The target was a bacterial bifunctional deaminase-reductase C-terminal domain-containing protein from Actinomycetota.

Target sequence: MSRYLINMETDLDSLLETYISDIRPEVSGAPWVMLNMISSKNGLATLNGTSGALGGPADKALFRTLRGLADVILVAAETVRTENYSVPVISDRTSQIRASQNRSELPKIAVVTNSLNLNPESTLFSSRDYHPAILTSKTGLNVGAPSLFKNIEIFQIGESFVDLKEAIPALADTYGPVILVEGGPNLNQQLADLDLFDELCITISPRHSSDPQSKAVTTAESYQTGKISLDRELMVGDFAFQRFLRKRSC

Starting nanobody, numbered sequentially: EVQLVESGGGLVQPGGSLRLSCAASGRFISTMFMAWYRQAPGKGRELVAGIKPDGGTIYADSVKGRFTISRDNAKNTLYLQMNSLRPEDTAVYYCVAHPYDSRVKRITISDETEYWGQGTLVTVSS

This is the structural model for those sequences.
Amino acid sequence: MSRYLINMETDLDSLLETYISDIRPEVSGAPWVMLNMISSKNGLATLNGTSGALGGPADKALFRTLRGLADVILVAAETVRTENYSVPVISDRTSQIRASQNRSELPKIAVVTNSLNLNPESTLFSSRDYHPAILTSKTGLNVGAPSLFKNIEIFQIGESFVDLKEAIPALADTYGPVILVEGGPNLNQQLADLDLFDELCITISPRHSSDPQSKAVTTAESYQTGKISLDRELMVGDFAFQRFLRKRSC
Amino acid sequence: EVQLVESGGGLVQPGGSLRLSCAASGRFISTMFMAWYRQAPGKGRELVAGIKPDGGTIYADSVKGRFTISRDNAKNTLYLQMNSLRPEDTAVYYCVAHPYDSRVKRITISDETEYWGQGTLVTVSS
């Protein structure tokens, strides 16, 4: 079935409903981990210093939709700072789905940091109605000032660095089984190296990046090849939307 | 509901020692992330030391090697042994209790769930 949807032109509504209808099973109590990335035509992660500069209307709509499907948004502290994260925005469609399922109103942003180098006064951490989580190591908790954050949950997992093998189940046990990873590239690479992902959602922008600070996107070519397969590729305008699944032993 | 009462503060010369105590009631401290915070005059509160239910400890860099956090679960009491005291250690010291979930190693910091003692003054002066 999915092989018949390779390079298939579609519209925005069909794109979004296809991703909403995708099956994301909880296997043996393990959470479902999906990575979301955007790439320039020439394989780079940013343009003009942000990934948002690569996007378009369809990509932004899918981003909000994927967030609305998740229980947890897992993201590195550097990405939170450079992309200026705030309280997550999700699509109206997925907000209604969450309400019908008695799920939390919004996914929980969990920020990965080994230093707690985050601004407690930023909009993300100072909101009265939204309380993100921090995922850190023993080293990070030792060097940080956790009491400066008014309302957060702090997971201390790992010694010098966050232990993602333990952290992923802990987040899922706390907030729910669907975890959306929003990068950056180093976090994505760690998850790939540890085989701690199930789904890879890649948007290919028609734009080229000449950003000298841009890093290569973790792509199918950057992963250990042979461990993922293309499930679907849809086209909306000049943008391609690829879904890869990790091969599993049944 | 947790009630926390600190004691053991006072005036001490540089190089001296003090032992702070925090008697807890209402909940067992064995199930919580227990911490000592301090606030020097004109400064914000800062974490000094913490202890998790599993016994793991955390120290600010400024006190490592000099201060030791410990607890007595049978007496439901938290301690801070402060050695080699310096004038910059002068502050009001607070005992704080944070909920802890040992299954997932999560500390919850929340206005509604954290509990603070009244504080005990430590003055380090010659």

All structures and binding changes described here were predicted by computation, not observed in experiments.

## Mutant 1

T108→V/I109→T altered the nanobody's CDR3. T108 had only grazed target I152 and E153, whereas I109 had nestled against target P146, I152 and I154 and paired its backbone with I152. Predicted affinity was lower, and the starting design remained the incumbent. V108 stayed marginal, while T109 hydrogen-bonded to the target backbone at F149, N151 and I152. These bonds probably could not repay the lost hydrophobic packing, although neither mutation was tested alone.

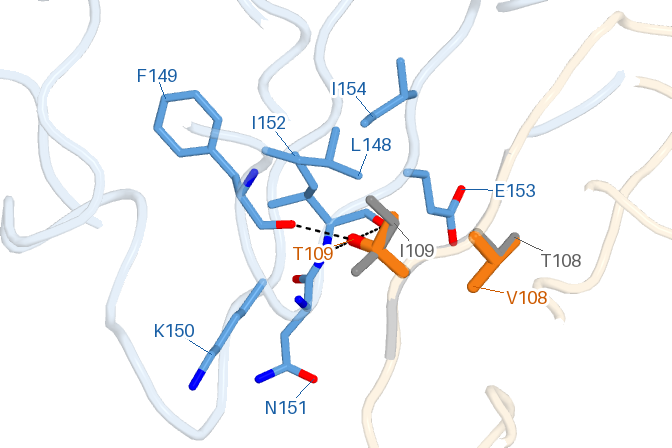
T108→V/I109→T beside target F149, N151, I152 and I154, with old side chains gray, new ones orange and target residues blue. Throughout, dashed lines are the polar contacts of just the one model drawn; the text goes by what most predictions agree on, which may be fewer bonds.

## Mutant 2

G56→D added a carboxylate at a CDR2 position that had made no lasting target contact. The mutation was computed to be favorable and was carried forward. D56 formed a salt bridge with target K138, and framework R45 gained a backbone hydrogen bond to target S147. The benefit may have come from charge pairing, or simply from replacing a flexible glycine with a small polar residue.

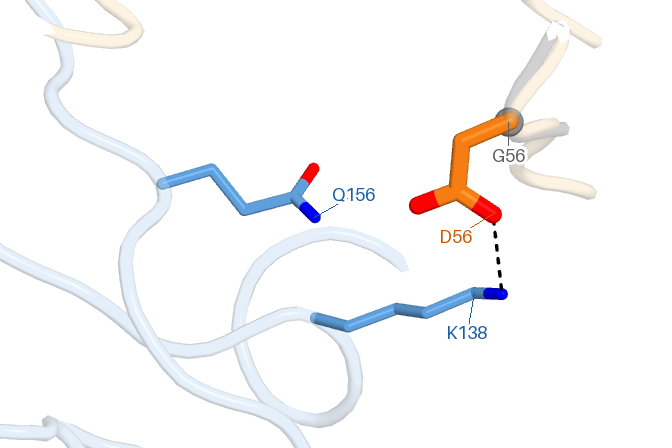
G56→D with target K138 and Q156.

## Mutant 3

F28→S/M32→Y replaced two CDR1 residues, neither in steady contact with the target. By the model, this mutant was more likely to bind, and it became the incumbent. S28 and Y32 did not engage the target either, so the contacts left the gain unexplained.

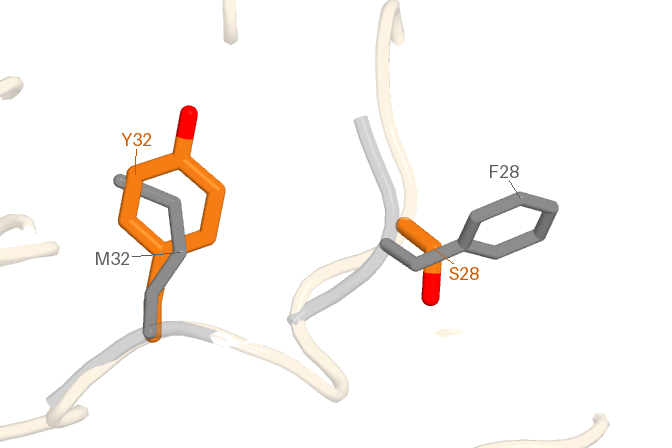
F28→S/M32→Y, with no target residue near enough to be drawn.

## Mutant 4

Y59→N/K105→T combined changes in CDR2 and CDR3. Y59 had brushed target N142. K105 had paired its backbone with target Q156, lain against I157 and E166, and formed a salt bridge with E166. Predicted affinity was far lower, and the incumbent stayed. The model could not place this mutant reliably, so the loss of lysine's reach and charge was only a possible cause.

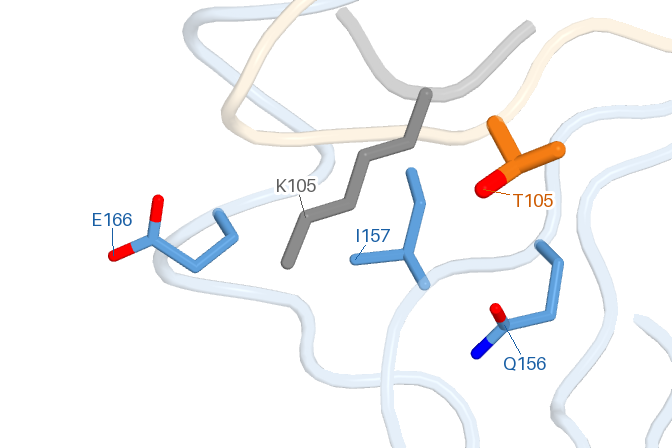
K105→T with target Q156, I157 and E166.

## Mutant 5

I58→N put an amide in place of a CDR2 isoleucine that had rested on target L141 and N142. The modelled interface improved, and the mutation was kept. N58 still lay against L141 and added hydrogen bonds to target N142 and Q156. Asparagine, similar in length but able to donate and accept hydrogen bonds, probably matched these two amides better.

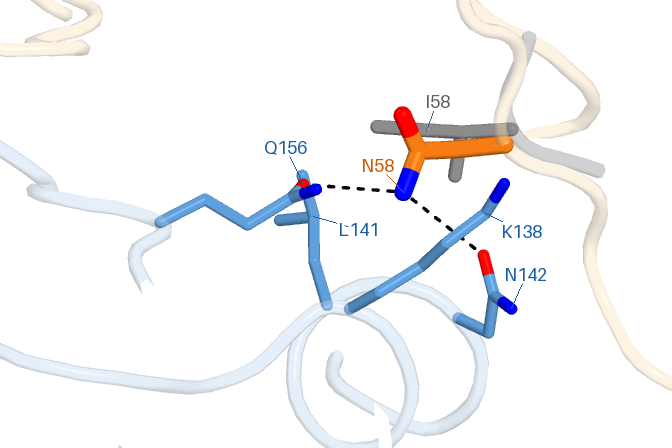
I58→N among target K138, L141, N142 and Q156.

## Mutant 6

F33→S removed an aromatic ring from CDR1 that had no persistent target contact. The mutation was computed to be strongly unfavorable and was dropped. S33 made no steady contact either, but binder N58 lost its hydrogen bonds to target N142 and Q156. The ring may therefore have supported CDR2 in its binding conformation.

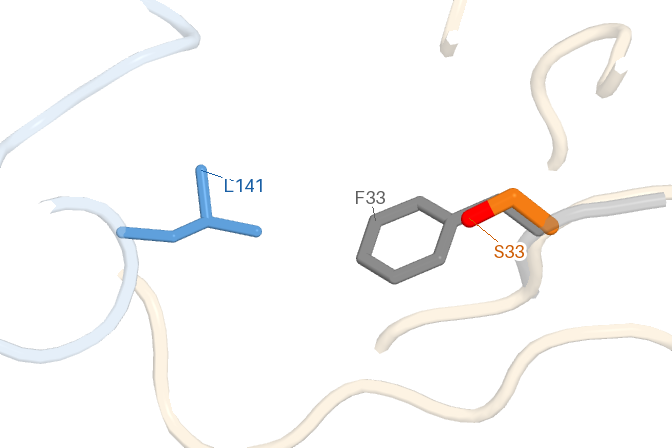
F33→S near target L141.

## Mutant 7

S110→Y enlarged a CDR3 residue that had hydrogen-bonded to target N151. The mutant was far less likely to bind, by the model, and was set aside. No dependable binding geometry emerged. Possibly the bulky ring could not fit where serine's small hydroxyl had sat.

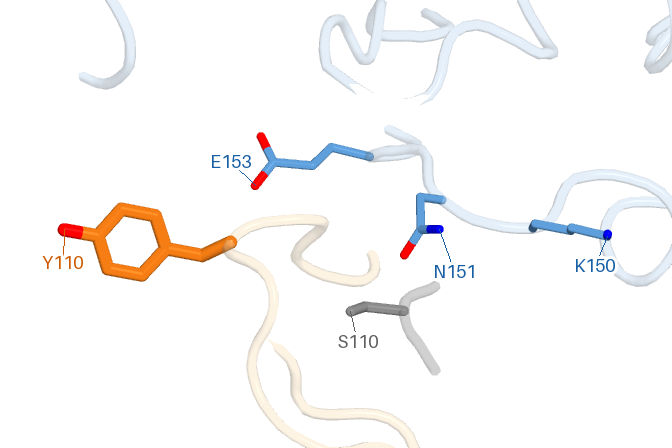
S110→Y laid onto the incumbent's pose, beside target K150, N151 and E153.

## Mutant 8

Y59→S/K105→T shortened two binder side chains. In the incumbent, Y59 now made a backbone hydrogen bond to target N142, and K105 still engaged target Q156, I157 and E166. The modelled interface deteriorated sharply, and neither mutation was retained.

S59 had no steady target contact, and T105 kept only the backbone pairing with Q156. The nanobody shifted, and its R103 lost a salt bridge to target D173. The mutation shared with mutant 4 suggested that a short, neutral threonine could not stand in for lysine, although position 59 had changed both times.

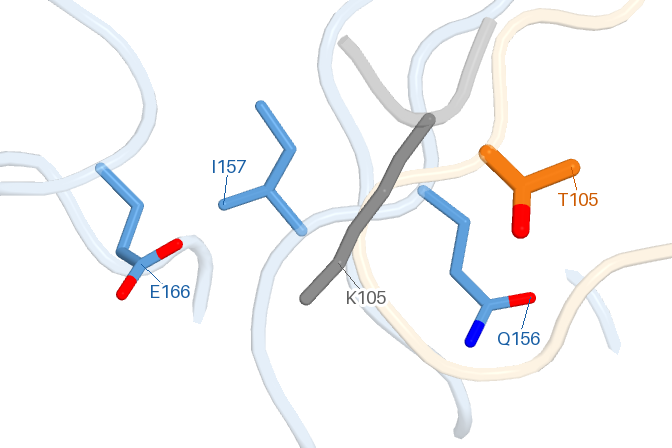
K105→T beside target Q156, I157 and E166.

## Mutant 9

F33→I/R106→K altered CDR1 and CDR3. F33 had lacked a steady target partner, while R106 had lain against target E153 and F155, forming a salt bridge with E153. Predicted affinity was much lower, leaving the incumbent in place. K106 reproduced arginine's contacts, but binder N58 again lost its bond to target Q156. As in mutant 6, this pointed to a supporting role for the phenyl ring, without excluding a cost from R106→K.

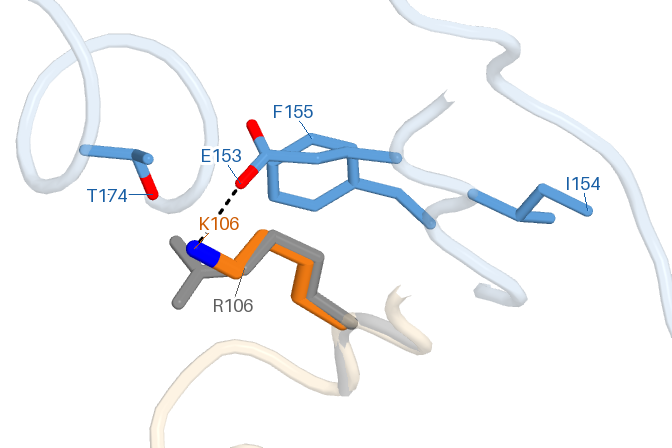
R106→K with target E153, I154, F155 and T174.

## Mutant 10

N58→S/K105→R changed the CDR2 residue that had touched target L141, N142 and Q156, along with the CDR3 lysine that had engaged Q156, I157 and E166. The pair was computed to be unfavorable and was not kept. S58 held only the hydrogen bond to N142. R105 preserved lysine's interactions, including the salt bridge, apart from its packing against E166. The likelier cause was that serine was too short to span the asparagine's partners.

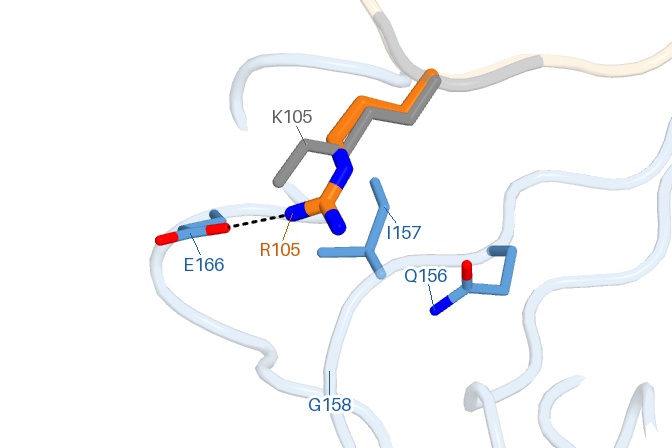
K105→R with target Q156, I157, G158 and E166.

## Mutant 11

D56→S/K105→R replaced the binder's salt-bridge partners for target K138 and E166, respectively. Predicted affinity was about the same, and the incumbent stood. R105 maintained its bridge, whereas S56 made no lasting target contact. The bridge to K138 thus appeared dispensable, and the earlier gain at position 56 may have owed more to the departure of glycine.

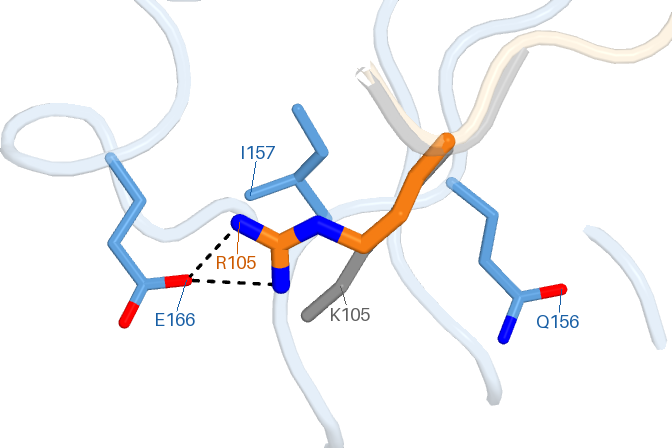
K105→R near target Q156, I157 and E166.

## Mutant 12

V104→T introduced a hydroxyl where the CDR3 valine had sat against target F155, A170 and D173. The mutation was computed to be roughly neutral and was not adopted. T104 touched the same residues, suggesting that a compact, branched shape mattered more here than strict hydrophobicity.

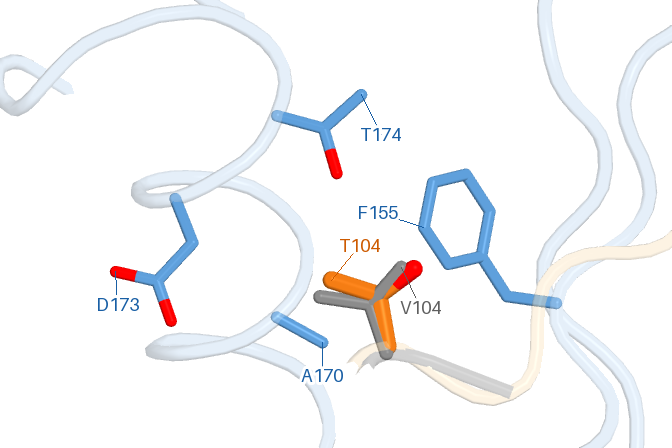
V104→T among target F155, A170, D173 and T174.

## Mutant 13

Y59→E/R103→L replaced the CDR2 tyrosine whose backbone had bonded to target N142 and the CDR3 arginine that had paired with target D173. The mutant was about as likely to bind, by the model, so the incumbent remained. E59 kept the backbone bond, while L103 lost the salt bridge and found no new partner. Neither the ring nor that bridge seemed essential, unless opposing effects had cancelled.

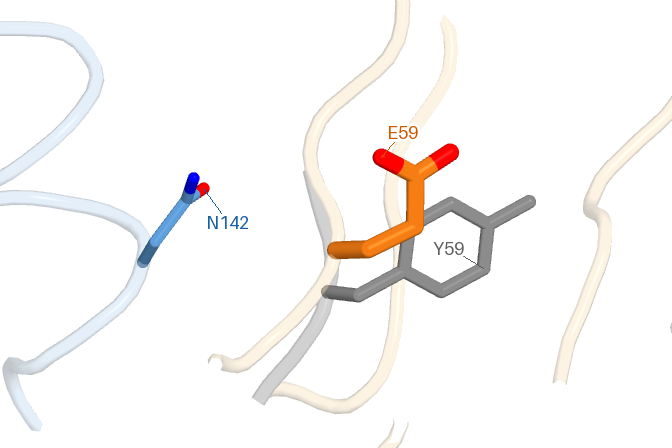
Y59→E beside target N142.

## Mutant 14

K105→R alone changed the binder lysine that had contacted target Q156, I157 and E166. Predicted affinity was essentially unchanged, and lysine was retained. R105 no longer packed against E166 but kept the salt bridge, the backbone pairing and the contact with I157. Either long cation apparently served, which implicated N58→S in the decline of mutant 10.

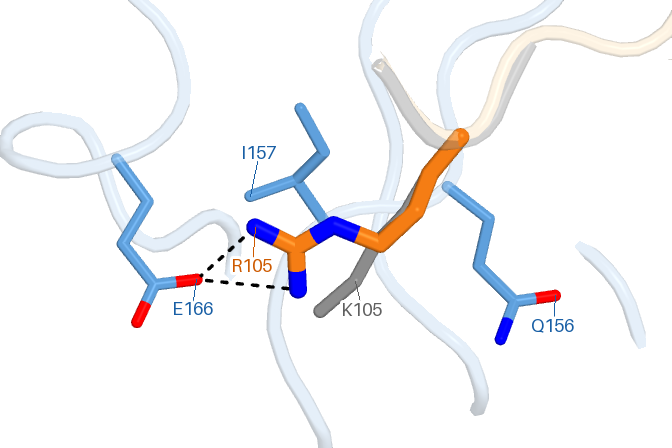
K105→R alongside target Q156, I157 and E166.

## What the predictions favored

The highest-ranked design carried F28→S/M32→Y/G56→D/I58→N. Its interface was modelled with confidence, and its predicted affinity was far higher than that of the start.

Its sequence: EVQLVESGGGLVQPGGSLRLSCAASGRSISTYFMAWYRQAPGKGRELVAGIKPDGDTNYADSVKGRFTISRDNAKNTLYLQMNSLRPEDTAVYYCVAHPYDSRVKRITISDETEYWGQGTLVTVSS

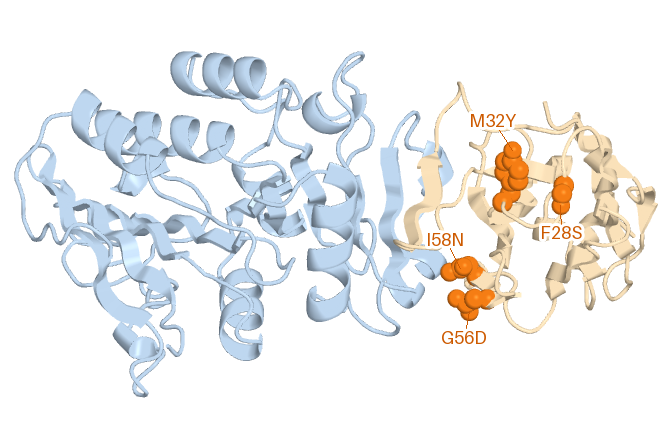
The whole complex, with the target pale blue, the nanobody pale orange and side chains that differ from the start as orange spheres.

The predictions favored a CDR3 whose backbone at 105, 107 and 109 paired with target strand residues Q156, I154 and I152. Along this binder segment, they supported a compact branched residue at 104, a long cation at 105, a hydrophobic side chain at 109 and a small polar one at 110. Position 106 paired with target E153, though only cations were tried there.

In CDR2, the model preferred asparagine at 58, reaching target N142 and Q156, and a small polar residue over glycine at 56. In CDR1 it favored F33 and the S28/Y32 pair, despite their lack of steady target contacts. The salt bridges from binder positions 56 and 103 appeared optional. The changes to avoid, by these predictions, were removing the ring at 33, placing a bulky residue at 110 and, on the evidence of paired mutations, shortening 58 or 105 or making 109 polar.